# Fitting a minibinder to the strands of a CYTH domain

An exposed β-strand poses a twofold chemical problem. Its backbone offers hydrogen bonds, but water already satisfies them, so a partner must also suit the nonpolar and charged side chains around it. Here the site comprised strands, loops and a neighboring helix of a CYTH domain-containing protein from Actinomycetes.

Target sequence: MDSAIEVERKRQLPDDGRQLALLLGELGWKPTHPLTEVDTYYSRPDIDYMATVECLRVRRRGDFAEITYKPPSTAVTHSANGVISKQETNVHLDSASQAALADQLLEYIGMRPLVRVEKNRTTYHHPTQPGVTVSIDMVAGVGAFVETEVISTDVTLATLKVEQTENQLGITDLPPVDLPYRDLALTRAPA

Starting minibinder, 87 residues: SEVSVVVDGLTYRLRSAADLRRRSSSDDDDDAAARRRGRPGDAAMLRRLIPKVRRLLRDYQERGDDPEVVRELERFLEDLEAELRRA

Modelled complex:
């Protein structure tokens, strides 16, 4: 057996996450340096990728840059029952300046920007809890979110650890969020 | 390489052992993972998760274009079914 399972849950925060960050500190969790990630999603002018369940994205994070395309798949047509299986093609770019050129190229060949998602993520680790992370995401124009993630070879143990961590943080009553930030940004964009 | 299943707001993603080794730096002892016991509700979660994994496995088997994912899903399903028998 050569695989592990990531188990995660995302919940919407009622505020900007400052109180949760203070609680994490009080409980001994240590933050990593915050990272800003910007995703620009595209669609064709004649085909709505939200309807076909496709993804074309230019991602930038620090100096990391990447173009990703995800075609439609049979498993994605069942996303309402919680199954997601996507092939993807990733093209790594040499630098963040190349992300701007990629955006320009896509627009010049006729792709339309669909939505831009800007996320500032601070990830917390606890010294005595390897394989467990808590991330606070500030998503511009959308809101603040918390994501609890456990990596383990034991799915039941990982599930329990997510639940235990959420209980310790007092976030079990916050609404879970199943939609990706792309979809949330489309539904919550300013009028 | 995005293969995931969502149950009760939890997302379960498959990761390769190579990805795990690059990320893992802890070697605590095997005690906690090996000694975990079932709790009320573990069976309910597994009963919801297993059918979704079976459907995903069937979809990959019918496509026939990613045999490594099929093997990983088969192993995952076996592990889940074993956990259900113990719950």
């Amino acid at each position: 057996m050569d695989s592990a399972i990531e188990v995660e849950r995302k919940r919407q925060l009622p505020d900007d996450g400052r109180q949760l960050a203070l609680l994490l500190g009080e409980l001994g969790w240590k933050p990593t340096h915050p990272l800003t990630e910007v995703d620009t999603y595209y669609s064709r002018p004649d085909i709505d990728y939200m309807a076909t369940v496709e993804c074309l994205r230019v991602r930038r994070r620090g100096d990391f840059a990447e173009i990703t395309y995800k075609p439609p798949s049979t498993a994605v047509t069942h996303s309402a029952n919680g199954v997601i299986s996507k092939q993807e093609t990733n093209v790594h770019l040499d630098s963040a300046s190349q992300a701007a050129l990629a955006d320009q190229l896509l627009e010049y060949i006729g792709m339309r920007p669909l939505v831009r998602v800007e996320k500032n993520r601070t990830t917390y680790h606890h010294p005595t809890q390897p394989g467990v992370t808590v991330s606070i995401d500030m998503v511009a124009g959308v809101g603040a979110f918390v994501e609890t993630e456990v990596i383990s070879t034991d799915v039941t143990l990982a599930t329990l650890k997510v639940e235990q961590t959420e209980n310790q943080l007092g976030i079990t009553d916050l609404p879970p969020v199943d939609l990706p930030y792309r979809d949330l940004a489309l539904t919550r964009a300013p009028a | 390489s995005e293969v995931s299943v969502v149950v009760d707001g939890l997302t379960y993603r498959l990761r390769s052992a190579a990805d795990l080794r690059r990320r893992s730096s802890s070697d605590d002892d095997d005690d906690a993972a090996a000694r975990r016991r079932g709790r009320p509700g573990d069976a309910a979660m597994l009963r919801r998760l297993i059918p979704k994994v079976r459907r995903l496995l069937r979809d990959y088997q019918e496509r026939g274009d990613d045999p490594e994912v099929v093997r990983e899903l088969e192993r995952f399903l076996e592990d889940l079914e074993a956990e259900l028998r113990r719950a």

All structures were modeled, and every effect on binding is a prediction drawn from them rather than a measurement.

The binder's first strand paired with target residues G82 to K86, and its second with target A4 to E8, while its helices added side-chain contacts. Each variant was made from, and compared with, the best design so far, called the reference. Replacement positions always refer to the binder.

## The paired strands

Variant 1 combined T to N at position 11 with Y to L at position 12. Binder T11 had paired with the backbone of target E8, while Y12 lay against target I5, V7 and V155 and hydrogen-bonded to T159. The replacements were predicted to diminish binding and were discarded. No reliable pose emerged; leucine may have covered the nonpolar patch less well than a ring, although position 11 could also have contributed.

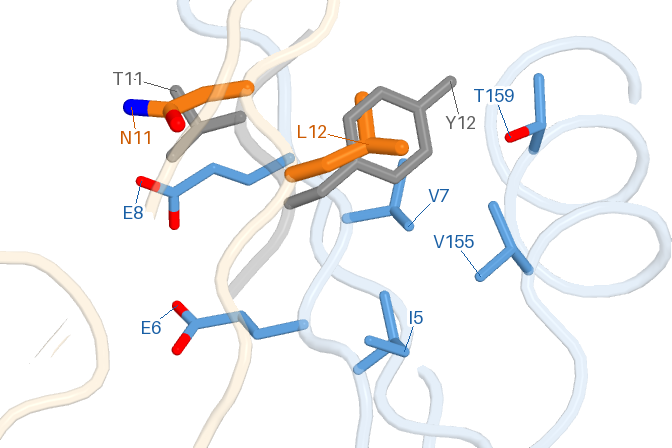
Y to L at position 12 and T to N at position 11 near target I5, V7, E8 and V155, with old side chains gray, new ones orange and target residues blue. The close-ups each come from a single predicted structure, whose polar contacts are dashed; the discussion ignores those that don't recur across predictions.

Variant 2 carried V to F at position 6, Y to F at position 12 and M to L at position 45. Binder V6 had paired with target G82, Y12 covered the nonpolar patch, and M45 grazed target T156 and T159. Predicted binding was essentially unchanged, so the reference stood. Binder F6 added packing against target G82 and I84, and L45 against target T159. Binder F12 kept the ring contacts without the hydrogen bond, suggesting that the hydroxyl was dispensable, unless the added packing masked its loss.

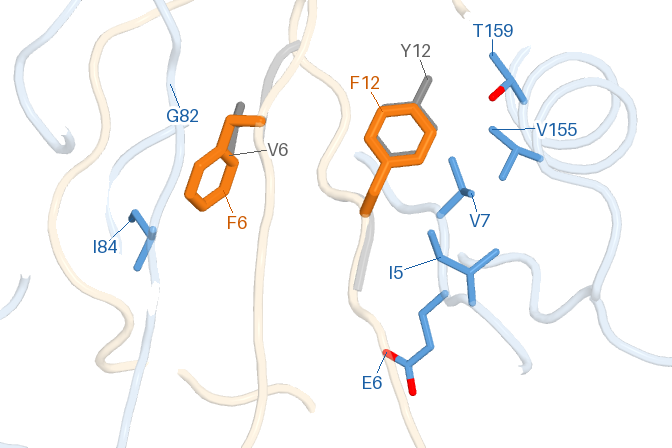
Y to F at position 12 and V to F at position 6, with target I5, V7, G82, I84, V155 and T159.

## The third helix and first strand

Variant 3 introduced M to Q at position 45 and R to K at position 55, where the old residues had brushed target T156 and T159, and N81 and V83, respectively. It was predicted to leave binding about the same and was not kept. The binder shifted, and its R63 formed a salt bridge with target E163, but both new side chains remained peripheral.

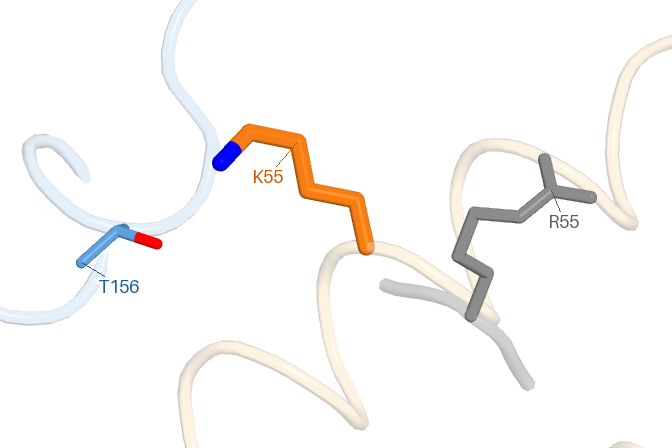
R to K at position 55 beside target T156, with the old binder overlaid on the new pose.

In variant 4, R to S at position 63 accompanied D to L at position 65. Both old residues had skimmed target Q87, and the arginine also S85. Computed binding held level, and the reference remained. Binder S63 made no lasting contact and L65 stayed marginal, so probably little was at stake.

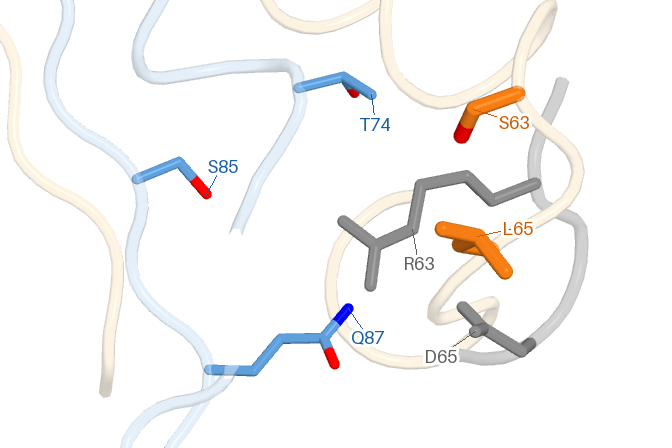
R to S at position 63 and D to L at position 65, with target T74, S85 and Q87.

Variant 5 made E to S at position 2 and V to E at position 6. Binder E2 had paired with target K86, near the like-charged target E88, and V6 with target G82. This too was predicted to be neutral and was set aside. Both backbone bonds survived, which likely explained the tolerance for different side chains.

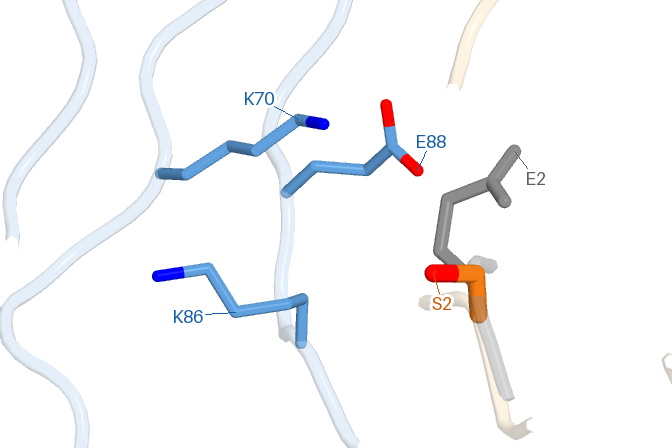
E to S at position 2, with target K70, K86 and E88.

## The fourth helix

Variant 6 joined D to F at position 79 with E to Q at position 83. Binder D79 had scarcely reached target M1, and E83 sat near the negative charge of target D154. The pair was predicted to boost binding greatly and became the reference.

In a shifted pose, binder F79 lay across target S3, A4, I5 and V155. Binder Q83 rested against target D154 and V155 and hydrogen-bonded to the backbone of T153 and V155. The ring probably buried nonpolar surface, while the amide removed a repulsion and supplied a hydrogen-bond donor that a carboxylate lacks. Neither replacement was tested alone.

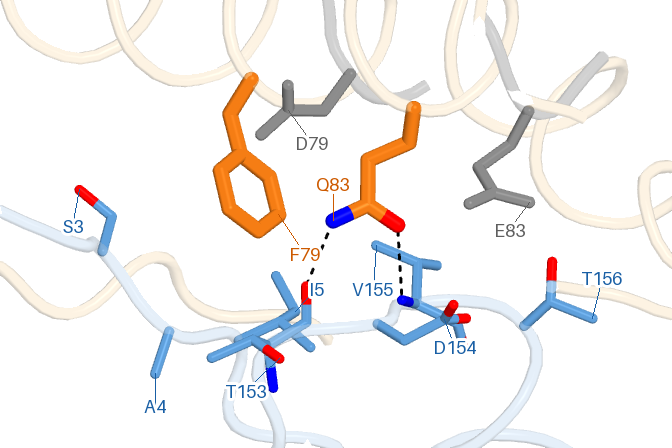
D to F at position 79 and E to Q at position 83, with target S3, A4, I5, T153, D154 and V155.

## Side chains along the strands

Variant 7 comprised S to V at position 4, V to K at position 5 and E to I at position 68. In the new reference, binder S4 had paired with the backbone of target V83, V5 lightly touched that residue, and E68 grazed target Q87. These replacements were predicted to diminish binding sharply and were rejected. Without a dependable pose the cause was uncertain, though lysine may have placed a charge in nonpolar surroundings.

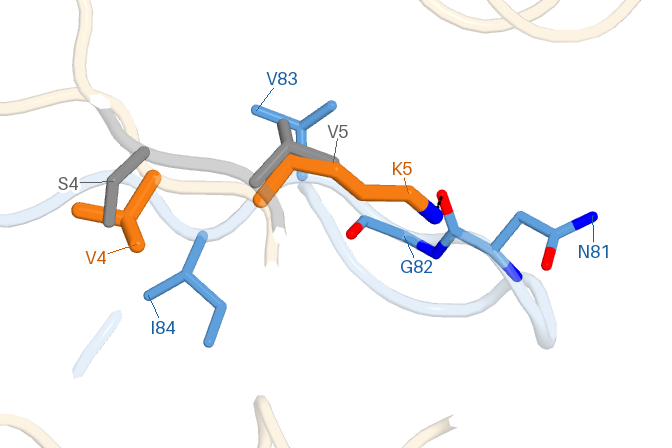
S to V at position 4 and V to K at position 5, with target N81, G82, V83 and I84.

Variant 8 brought L to D at position 10, L to W at position 14 and R to K at position 35. Binder L10 had nestled against target V7, R9 and V162, L14 met target S3, and R35 just reached target T153. The set was predicted to diminish binding greatly and was dropped. No trustworthy pose was found. Burying aspartate is costly and tryptophan needs room, so either could have been responsible.

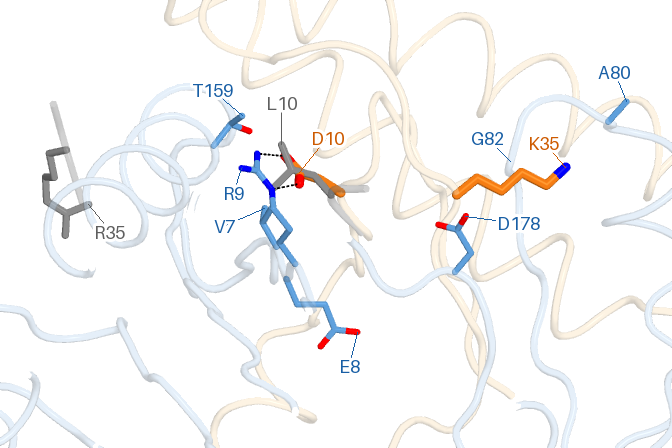
L to D at position 10 and R to K at position 35, with target residues including V7, E8, R9 and T159.

## The third helix and its surroundings

Variant 9 contained D to V at position 30, L to Q at position 56 and D to A at position 59. Binder D30 had brushed target P130, L56 leaned on target I84, and D59 had no stable partner. Predicted to boost binding, this variant became the reference. Binder Q56 hydrogen-bonded to target S79, S85 and the backbone of V76, and lay against V83, whereas binder V30 and A59 made only glancing contacts. An amide plausibly suited this polar stretch, although removing the aspartates may also have helped.

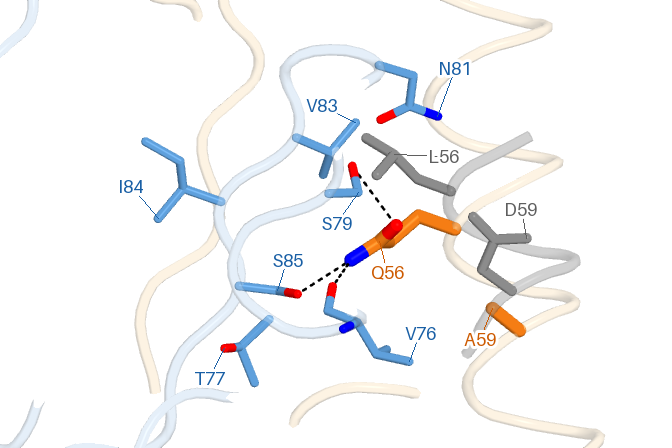
L to Q at position 56 and D to A at position 59, with target V76, S79, V83, I84 and S85.

Variant 10 paired D to L at position 42 with K to N at position 52. Binder D42 had contacted target T156 through packing and a backbone hydrogen bond, and K52 bonded to the backbone of target N81. The combination was predicted to diminish binding severely and was not retained. Both bonds disappeared as the pose moved, as did that from binder Q56 to target V76. Asparagine may have been too short, and leucine a poor substitute in a polar contact.

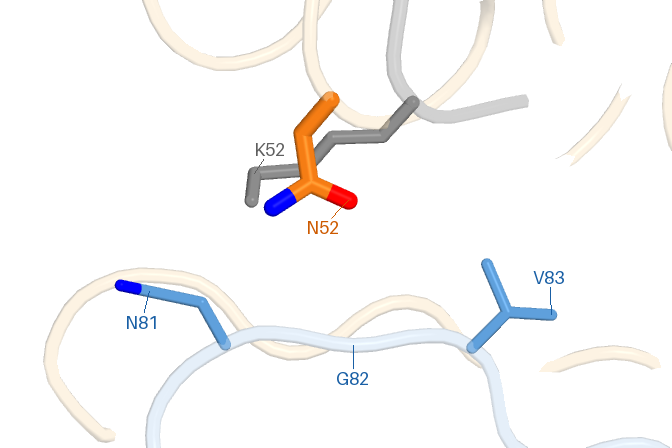
K to N at position 52, with target N81, G82 and V83.

## The ends of the second strand

Variant 11 changed S to T at position 16 and A to P at position 17. Binder S16 had skimmed target D2 and S3, and A17 shared a backbone bond with target D2. Predicted binding hardly moved, leaving the reference in place. Proline, which has no backbone NH, lost that bond but settled against target M1 and D2, perhaps an even trade.

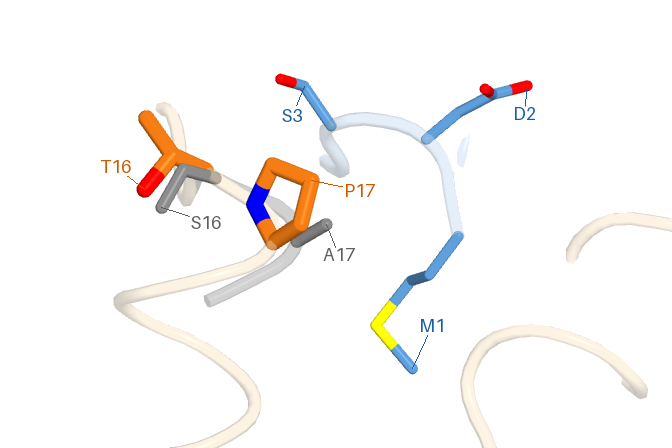
A to P at position 17 and S to T at position 16, with target M1, D2 and S3.

Variant 12 combined G to Q at position 9 with L to R at position 80. Binder G9 had lightly met target E8 and R9, and L80 target V155. The replacements were predicted to diminish binding greatly and were discarded. No convincing pose remained, and such faint contacts did not explain the loss. The binder's own fold may have needed glycine in its turn or leucine in its helix.

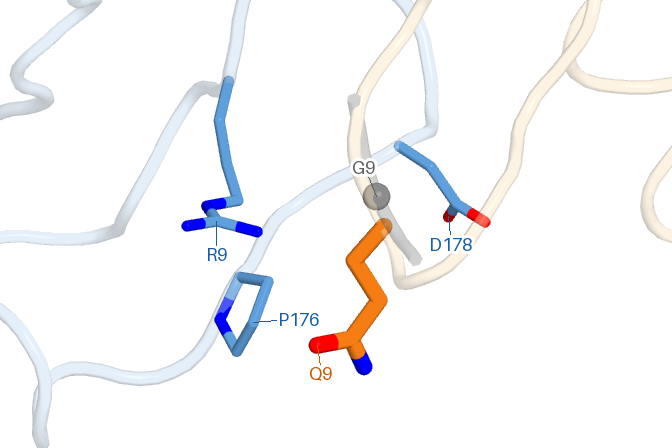
G to Q at position 9, with target R9, P176 and D178.

Variant 13 made G to S at position 9 and L to M at position 14, where glycine had bordered target E8 and R9 and leucine rested on target S3. It was predicted to diminish binding, so the reference stayed. Binder S9 gained a hydrogen bond to target D178 and M14 still met target S3, but the pose shifted and bonds to target D2 and Q87 vanished. A turn that preferred glycine would fit this variant and the previous one, though neither isolated it.

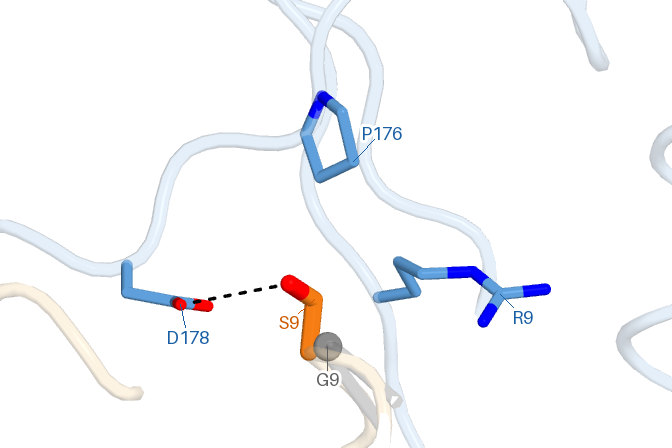
G to S at position 9, with target R9, P176 and D178.

## The strand faces and flanking helices

Variant 14 carried V to F at position 6, Y to F at position 12 and K to R at position 52. The old residues had engaged target G82, the patch around V7 and T159, and the N81 backbone, respectively. Binding was predicted to stay much the same, and the variant was not adopted. The phenylalanines behaved as in variant 2, and arginine preserved the bond to target N81, suggesting that either long, positive donor could serve.

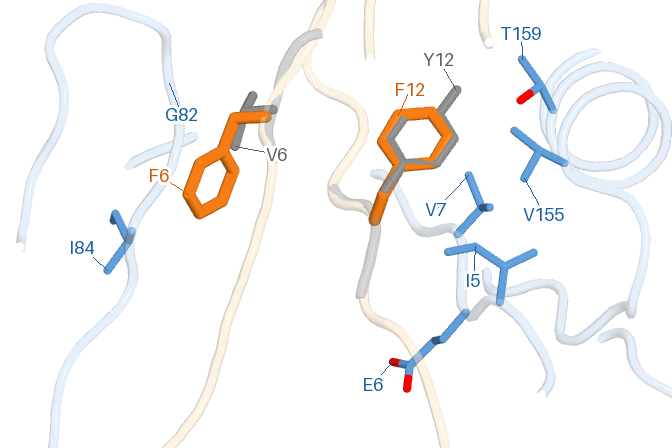
Y to F at position 12 and V to F at position 6, beside target I5, V7, G82, I84 and V155.

Variant 15 introduced V to F at position 30 and R to A at position 75. Binder V30 had grazed target A4, I151 and T153, and R75 target S3. No appreciable change in binding was predicted, and the reference held. The ring reached target G131, I151 and S152, while alanine made no regular contact. Loss of the bond from binder D66 to target Q87 may have offset the added packing.

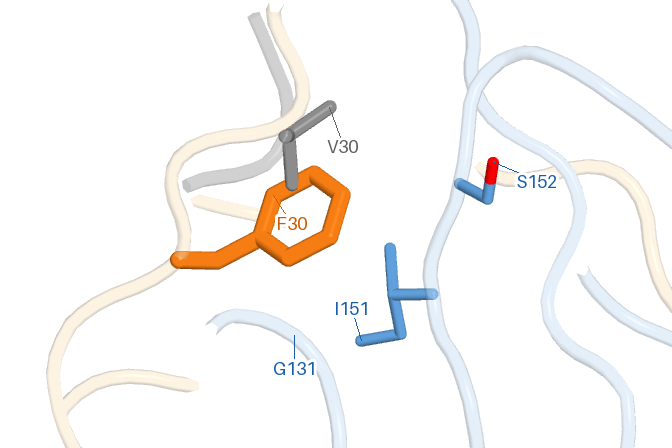
V to F at position 30 near target G131, I151 and S152, with the old binder overlaid on the new pose.

Variant 16 joined R to V at position 13 with K to F at position 52. Binder R13 had formed salt bridges with target E6 and E8, and K52 bonded to the backbone of target N81. The pair was predicted to diminish binding and was rejected. Valine kept the backbone pairing with target E6 but lost the bridges, while phenylalanine lay against target N81 and G82 without a hydrogen bond. Either polar loss could have accounted for the decline.

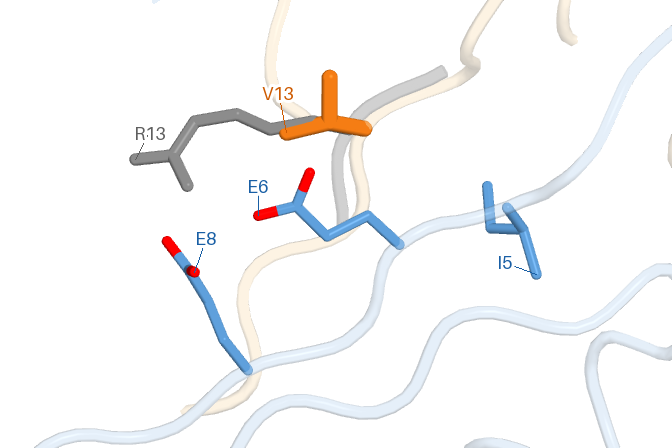
R to V at position 13, with target I5, E6 and E8.

## The interface as a whole

The best design was variant 9, which carried V30, Q56 and A59 together with F79 and Q83 from variant 6. These replacements were predicted to boost binding greatly over the start.

Final sequence: SEVSVVVDGLTYRLRSAADLRRRSSSDDDVDAAARRRGRPGDAAMLRRLIPKVRRQLRAYQERGDDPEVVRELERFLEFLEAQLRRA

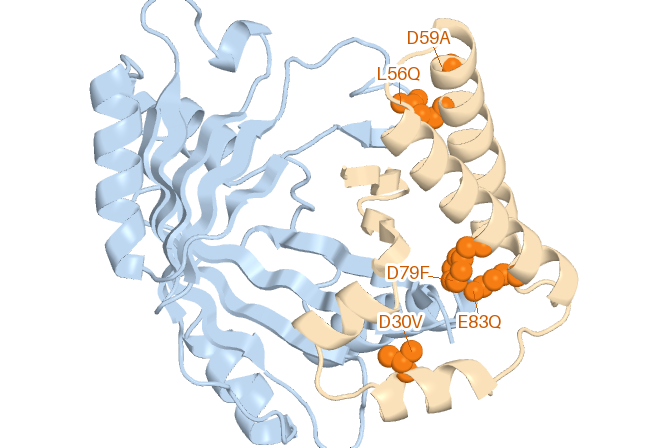
The final complex, with the target pale blue, the binder pale orange and side chains that differ from the start as orange spheres.

The predictions favored a binder that paired with both target strands and covered the nonpolar surface of target I5, V7 and V155, using leucine at binder position 10 and aromatic rings at 12 and 79. Around that center they favored matched polar groups on the binder: arginine at 13 for target E6 and E8, aspartate at 42 beside target T156, a long donor at 52 for target N81, glutamine at 56 for target S79 and S85, and a neutral amide at 83 beside target D154.

Binder positions 2 and 6, which paired through the backbone, tolerated other side chains. The predictions disfavored variants that put charge at binder positions 5, 10 or 80, replaced G9 or L14, or removed the ring at 12 or the polar contacts at 13, 42 and 52. Because replacements always came in groups, each single-position preference remained an inference.